The binder covers a broad surface of a Bacillaceae adenylate cyclase: an exposed β-strand edge, a sheet face carrying both basic and acidic side chains, the N-terminal segment and a helix near the C-terminus. It is a minibinder of 87 residues, examined here through a ranked series of variants. All structures and effects on binding come from computation rather than measurement.

The target sequence is: MSQEIEIEFKNLVEENEYHKLMNAFNLKQEDLFSQTNHYFETNDHALKSHKAALRIRKKNDTWTLTLKEPHPEGLLETHDTLTEEEARAWMNNTPTDAPHVMKRLNALQVPVSSLRYLGALTTERIEVPYNETTVVLDKSLYNGQSDYELELEASEKQHGSDVFHSLLSQYDIPKRETPNKIQRFYNSLSETE

The starting binder sequence is: QTKVIIVGDALKALPGAAQDEDPDADEDLSPEERLKARIRRFLRWLRRQLPDDSNFPDDDEIDWMVDLMDPADLDWWRRLFREAAAQ

Here is the predicted structure of the unmutated complex.
Amino acid sequence: MSQEIEIEFKNLVEENEYHKLMNAFNLKQEDLFSQTNHYFETNDHALKSHKAALRIRKKNDTWTLTLKEPHPEGLLETHDTLTEEEARAWMNNTPTDAPHVMKRLNALQVPVSSLRYLGALTTERIEVPYNETTVVLDKSLYNGQSDYELELEASEKQHGSDVFHSLLSQYDIPKRETPNKIQRFYNSLSETE
Amino acid sequence: QTKVIIVGDALKALPGAAQDEDPDADEDLSPEERLKARIRRFLRWLRRQLPDDSNFPDDDEIDWMVDLMDPADLDWWRRLFREAAAQ
Repeated sequence: MSQEIEIEFKNLVEENEYHKLMNAFNLKQEDLFSQTNHYFETNDHALKSHKAALRIRKKNDTWTLTLKEPHPEGLLETHDTLTEEEARAWMNNTPTDAPHVMKRLNALQVPVSSLRYLGALTTERIEVPYNETTVVLDKSLYNGQSDYELELEASEKQHGSDVFHSLLSQYDIPKRETPNKIQRFYNSLSETE
Repeated sequence: QTKVIIVGDALKALPGAAQDEDPDADEDLSPEERLKARIRRFLRWLRRQLPDDSNFPDDDEIDWMVDLMDPADLDWWRRLFREAAAQ
């Protein structure tokens, strides 16, 4: 278990650059971890105004509805386990009973009837040790589009920067501004349908 | 159920948290951007210390939460880091 803070470097990559990196690290499909989050919000962004977020995540046949919100001492997470049928009902904008999350939504004065399913954000991720760092390759799928991201996690800034810059240079990848993945998801909802 | 994650206790467990060492100190960033970077690094470290818990914010959710922080949130974090350094 890590005893130190990790430093992160990020760079969007194009599809051909992603595949070059996958080949360079000899990475296989079976090494992928895949996760899908299903996000909800109101038309007037009531959850965002409370600095809250509501999502359903499927892991190992378990569907969990989670509301995240600030707490004076940290982070408050509230969840209800859903059946697959209940989860799909939420995603069809017919929410079922979720007593713990609904209690918190009521406390925030967010009507459950005003929530709408926004869509899914799927991340296909591979992590590989490299030169005493961790290289992370992401393919993200959302709103009918995809993008690709190279990340590097290091325990020391100068070493991490050196390794990251060397990777970009070695594979002819230009430095690119890399907005947060969830922000990219939300931006796509207003720009593409 | 409902779970409160107490960040102050977790910060005390992080070696070097009290040193107030900022790896971005020599970058041309605003004080707010340097603080947000520090918060991101801490929250990602915290995620890695917890058991595999699919409900804890992933790295992208952490980044998004930090991006949304306002001045009052940042003042709270400054106080938290200061108190940890005084330990």

The binder's N-terminal strand pairs with target residues L75 to H79, its second helix lies against the target's N-terminal segment, and its third helix crosses the charged sheet. Mutations always refer to the binder. Each variant is made from, and compared with, the baseline, meaning the best design up to that point.

The first variant combines E27Q and E61Q. Loop residue E27 forms a salt bridge with target K157, while E61, in the third helix, pairs with target R55, R57 and K68, hydrogen-bonds to Y39 and rests against I182. The combination is expected to hurt, and no reliable pose emerges. Glutamine preserves size but removes charge, so lost electrostatic attraction is a likely cause, at either or both positions.

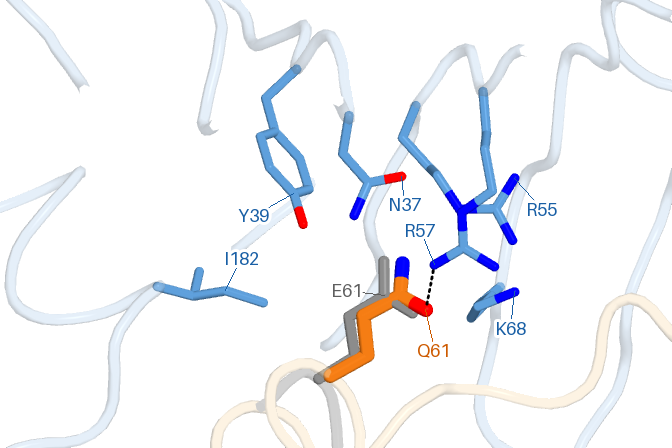
E61Q is shown with the old side chain in gray, the new one in orange, and target residues including Y39, R55, R57 and K68 in blue. Here and below, any dashes link polar atoms that lie close in one sampled model; the text counts only contacts that most of the models share.

I6N and W64Y alter a strand residue touching target E73 and a third-helix residue touching target A53, I182 and Y186. Together they are predicted to be beneficial, and both enter the baseline. N6 hydrogen-bonds to target E73, and Y64 lies against target N180, I182, Q183 and Y186. Each new side chain plausibly suits its partly polar surroundings, although their contributions cannot be separated.

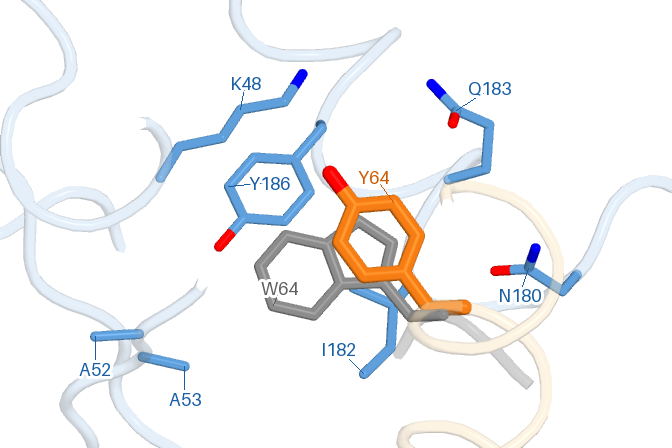
W64Y is shown with target A53, N180, I182, Q183 and Y186.

E61R reverses the charge facing target R55, R57 and K68, while L68S shortens a third-helix residue that rests on target K48. This variant is predicted to be severely damaging and cannot be placed with confidence. Repulsion within the basic cluster would explain why it fares worse than the variant containing E61Q, but L68S may also contribute.

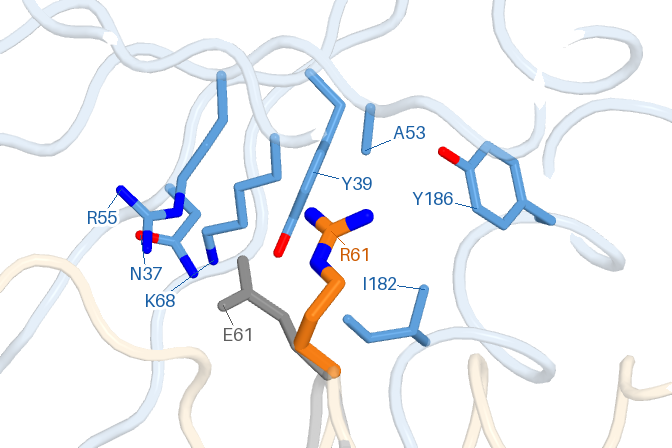
E61R is laid onto the earlier design's pose, near target Y39, R55, K68 and I182.

F56K replaces a loop residue that contacts target L75 and bonds through its backbone to E77. It comes with D63Y, at a third-helix aspartate that pairs with target K10, touches N180 and lies near the like-charged E8. The predicted effect is neutral, leaving the baseline unchanged. The K56 backbone bonds to target R57, while Y63 hydrogen-bonds to target E8 and packs against E8, K10 and N180. These contacts may offset the lost salt bridge and hydrophobic packing.

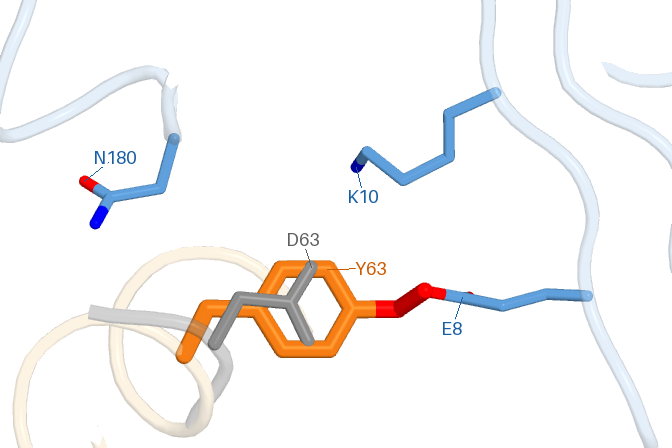
D63Y is shown beside target E8, K10 and N180.

D24Y changes a loop residue with no persistent target contact in the baseline. The mutation is predicted to be tolerated, without advantage, and is not retained here. The tyrosine settles against target I5 and I7, a reasonable match for an aromatic ring, but the added packing apparently counts for little in this context.

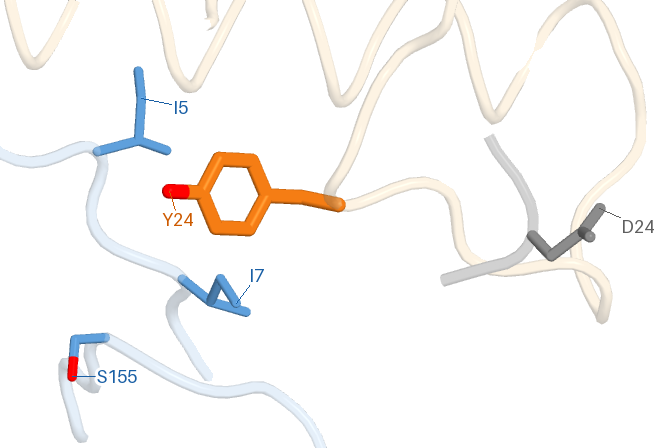
D24Y is shown near target I5, I7 and S155, with the old binder laid onto the new pose.

E21D and D58S both fall in loops. E21 has no stable partner, whereas D58 hydrogen-bonds to target Q35 and N37 and forms a salt bridge with R57. The pair is expected to hurt greatly, and its binding pose is uncertain. Loss of the D58 network is the likelier explanation, since serine is shorter and uncharged.

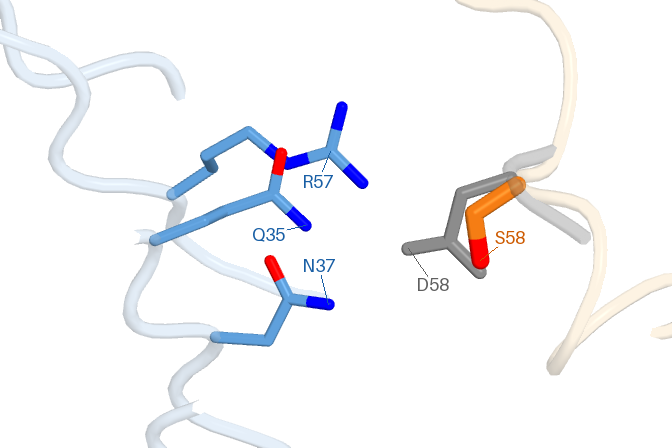
D58S is laid onto the earlier design's pose, beside target Q35, N37 and R57.

K3M affects a strand residue whose backbone pairs with target E77. Alongside it, D60E lengthens a third-helix residue that forms salt bridges with target R125 and K181 and touches I182, close to the acidic D138 and E151. The variant is predicted to be deleterious. Both positions keep their contacts, which therefore do not explain the decline.

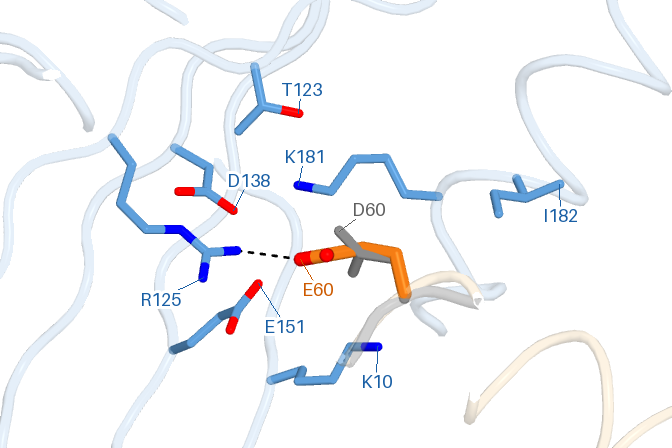
D60E is shown among target R125, D138, E151, K181 and I182.

V7F enlarges a residue at the start of the first helix, where valine touches target G74 and makes a backbone hydrogen bond with E73. This mutation is expected to help and joins the baseline. Phenylalanine keeps both interactions and also reaches target L75, while binder P57, E61 and W76 gain packing against target L75, Y39 and P72, respectively. The larger ring probably covers the hydrophobic strand edge more completely.

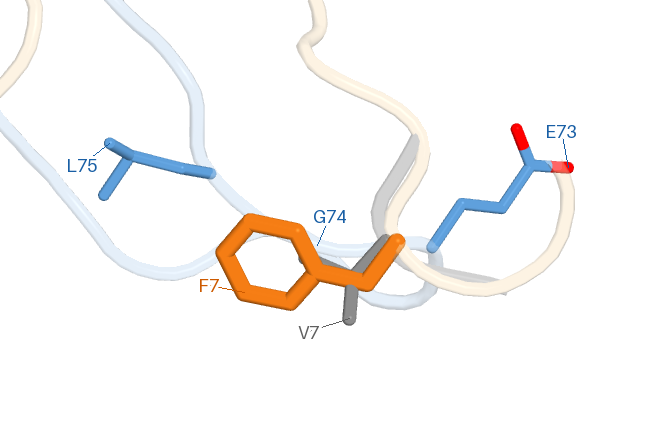
V7F is shown against target E73, G74 and L75.

F7L replaces that ring over target G74 and L75, and P23D changes a loop proline whose backbone bonds to target K157. Their joint effect is predicted to be neutral, and neither is kept. L7 no longer reaches target L75, and D23 makes no lasting contact. Packing on L75 thus seems dispensable here, so it may be only part of phenylalanine's advantage over valine.

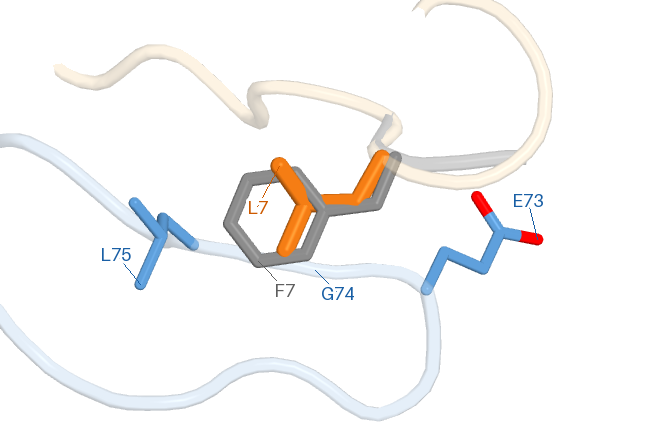
F7L is shown against target E73, G74 and L75.

P23E replaces the same proline beside target K157, together with Q49R at a second-helix residue that grazes target M1 and S2. The variant is expected neither to help nor to hurt. E23 finds no steady partner and R49 only brushes target Q3, suggesting that both positions are peripheral.

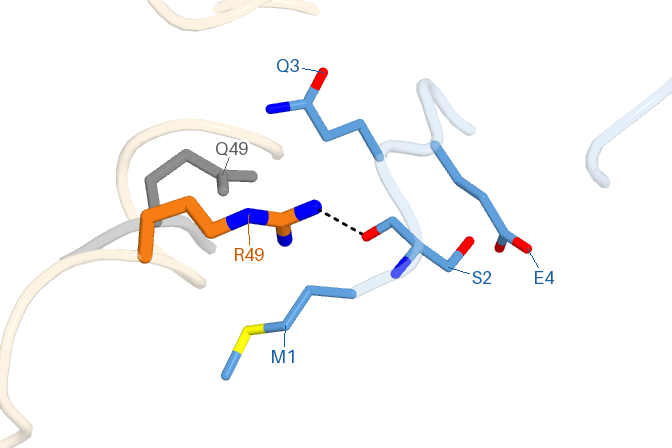
Q49R is shown near target M1, S2, Q3 and E4.

I5M alters a strand residue that pairs with the backbone of target L75 and leans on E77, while D58G removes the side chain engaging target Q35, N37 and R57. The result is predicted to be strongly deleterious, with no dependable pose. Its resemblance to the variant containing D58S points to the aspartate, although neither variant isolates it.

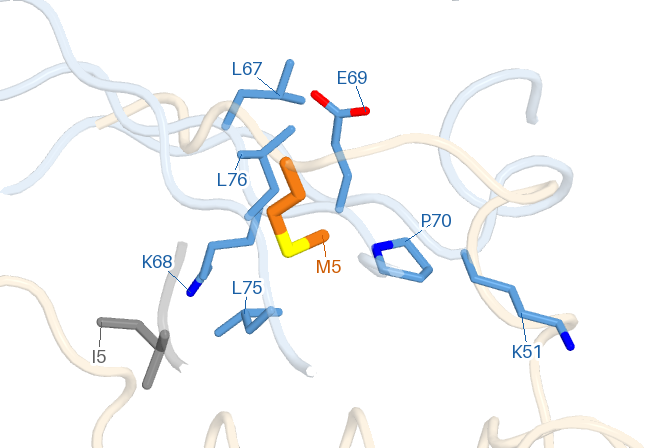
I5M is laid onto the earlier design's pose, near target K68, P70, L75 and L76.

N55D changes a loop residue that touches target T64 and bonds through its backbone to R55. W76Y changes a fourth-helix residue that covers target P72 to G74 and hydrogen-bonds to the P72 backbone. The pair is predicted to be tolerated but is not adopted. D55 gains hydrogen bonds to target T66 and K68, whereas Y76 keeps its hydrogen bond and loses its packing, so gains and losses may cancel.

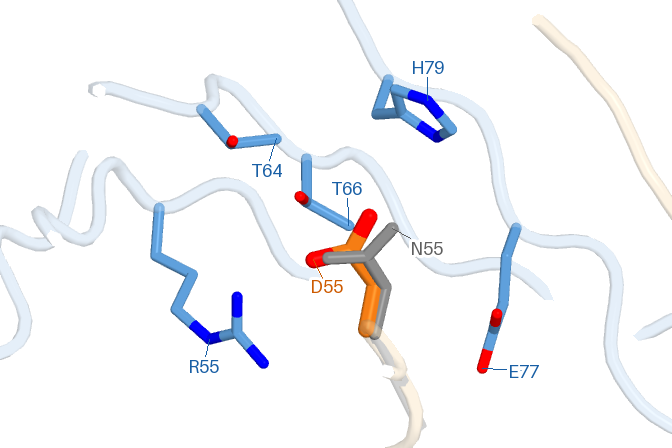
N55D is shown with target R55, T64, T66, E77 and H79.

E61K and D63P replace third-helix carboxylates, the former engaging target R55, R57 and K68 and the latter target K10. This combination is predicted to be highly damaging, and no trustworthy pose results. Lysine probably meets the same repulsion as arginine at position 61, and proline may additionally distort the helix.

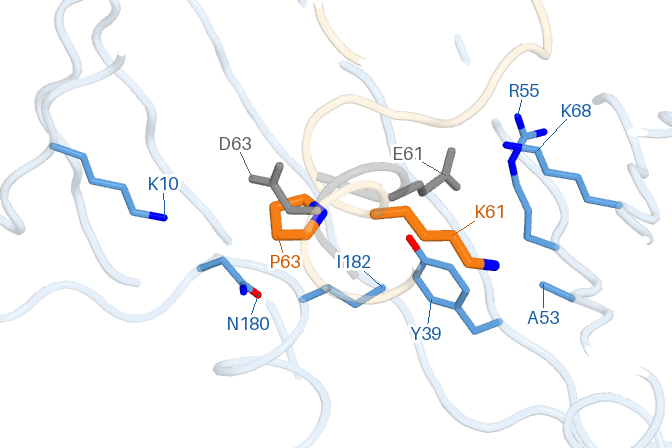
E61K and D63P are shown with target K10, Y39, R55, K68 and N180.

T2W enlarges a strand residue that touches target L76 and hydrogen-bonds to T78. D60L removes a carboxylate that, in this baseline, pairs with target K10 and K181. The variant is predicted to be neutral, and the baseline stands. W2 lies against target L76 and T78, while L60 makes only glancing contact with target L121, T123, S140 and I182. Either the tryptophan compensates, or the D60 salt bridges are worth little in a region of mixed charge.

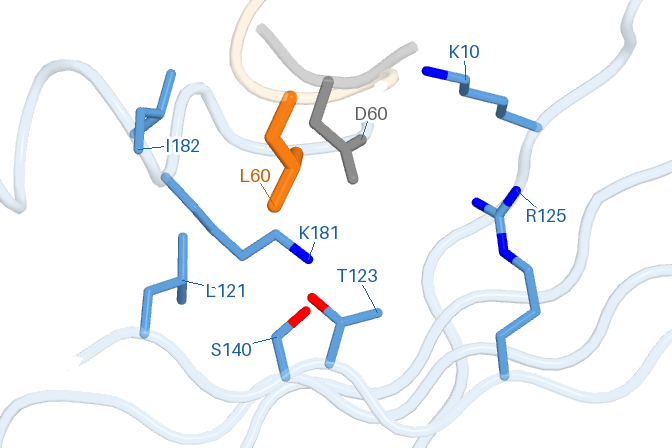
D60L is shown among target K10, L121, T123, S140, K181 and I182.

D24Y returns, now with S54P. The original loop residues only lightly touch target K157 and R57, respectively. The pair is predicted to be advantageous and is carried forward. Y24 again covers target I5 and I7, and the P54 backbone bonds to target R55 and R57. Binder R40 and R44 gain salt bridges to target E8 and E153, respectively, although binder E61 loses its link to target R57. Since D24Y alone is neutral on an earlier baseline, proline may help by stiffening its loop, or the mutations may act together.

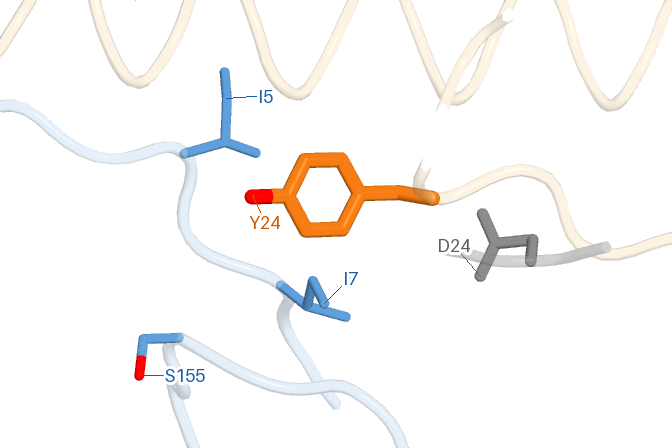
D24Y is shown beside target I5, I7 and S155, with the old binder superimposed on the new pose.

L68F puts an aromatic ring in place of the third-helix leucine resting on target K48. It is expected to make no appreciable difference and is not retained. F68 contacts target Q183 instead, apparently trading one modest contact for another.

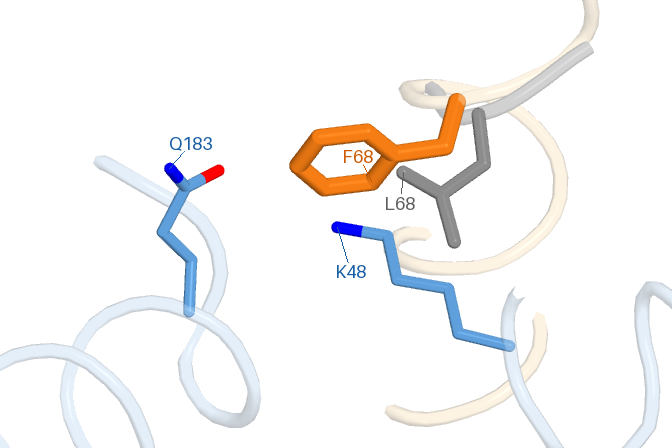
L68F is shown with target K48 and Q183.

The best design overall carries I6N, V7F, D24Y, S54P and W64Y. It is predicted to be far better than the starting binder, and its interface is modelled with confidence.

Its sequence is: QTKVINFGDALKALPGAAQDEDPYADEDLSPEERLKARIRRFLRWLRRQLPDDPNFPDDDEIDYMVDLMDPADLDWWRRLFREAAAQ

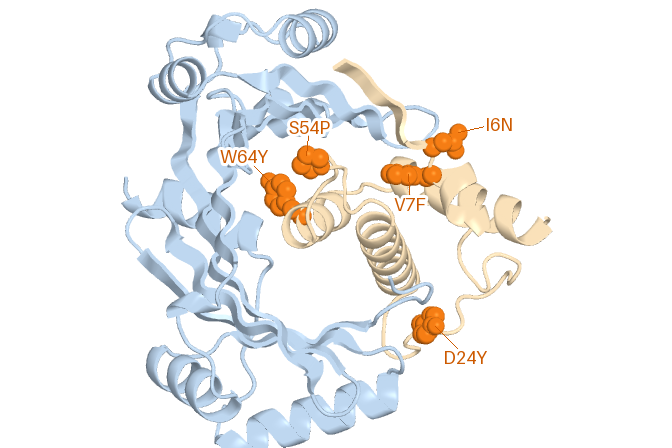
The whole final complex is shown with the target in pale blue, the binder in pale orange and the side chains that differ from the start as orange spheres.

Taken together, the predictions favor a binder that pairs its N-terminal strand with the target's exposed edge and presents carboxylates to the basic part of the sheet. Binder D58 faces target Q35, N37 and R57, and binder E61 faces target Y39, R55 and K68. Every variant altering either ranks lower, though each also carries a second mutation. Charge appears less critical at binder positions 60 and 63.

Around this core, the predictions favor a large hydrophobic residue at binder position 7, a polar amide at 6 together with tyrosine at 64, and an aromatic ring at 24 together with proline at 54. Binder positions 23 and 49 appear permissive, and 68 accepts leucine or phenylalanine. The changes to avoid are shortening D58, neutralizing E61 or, especially, reversing its charge, and possibly placing proline within the third helix.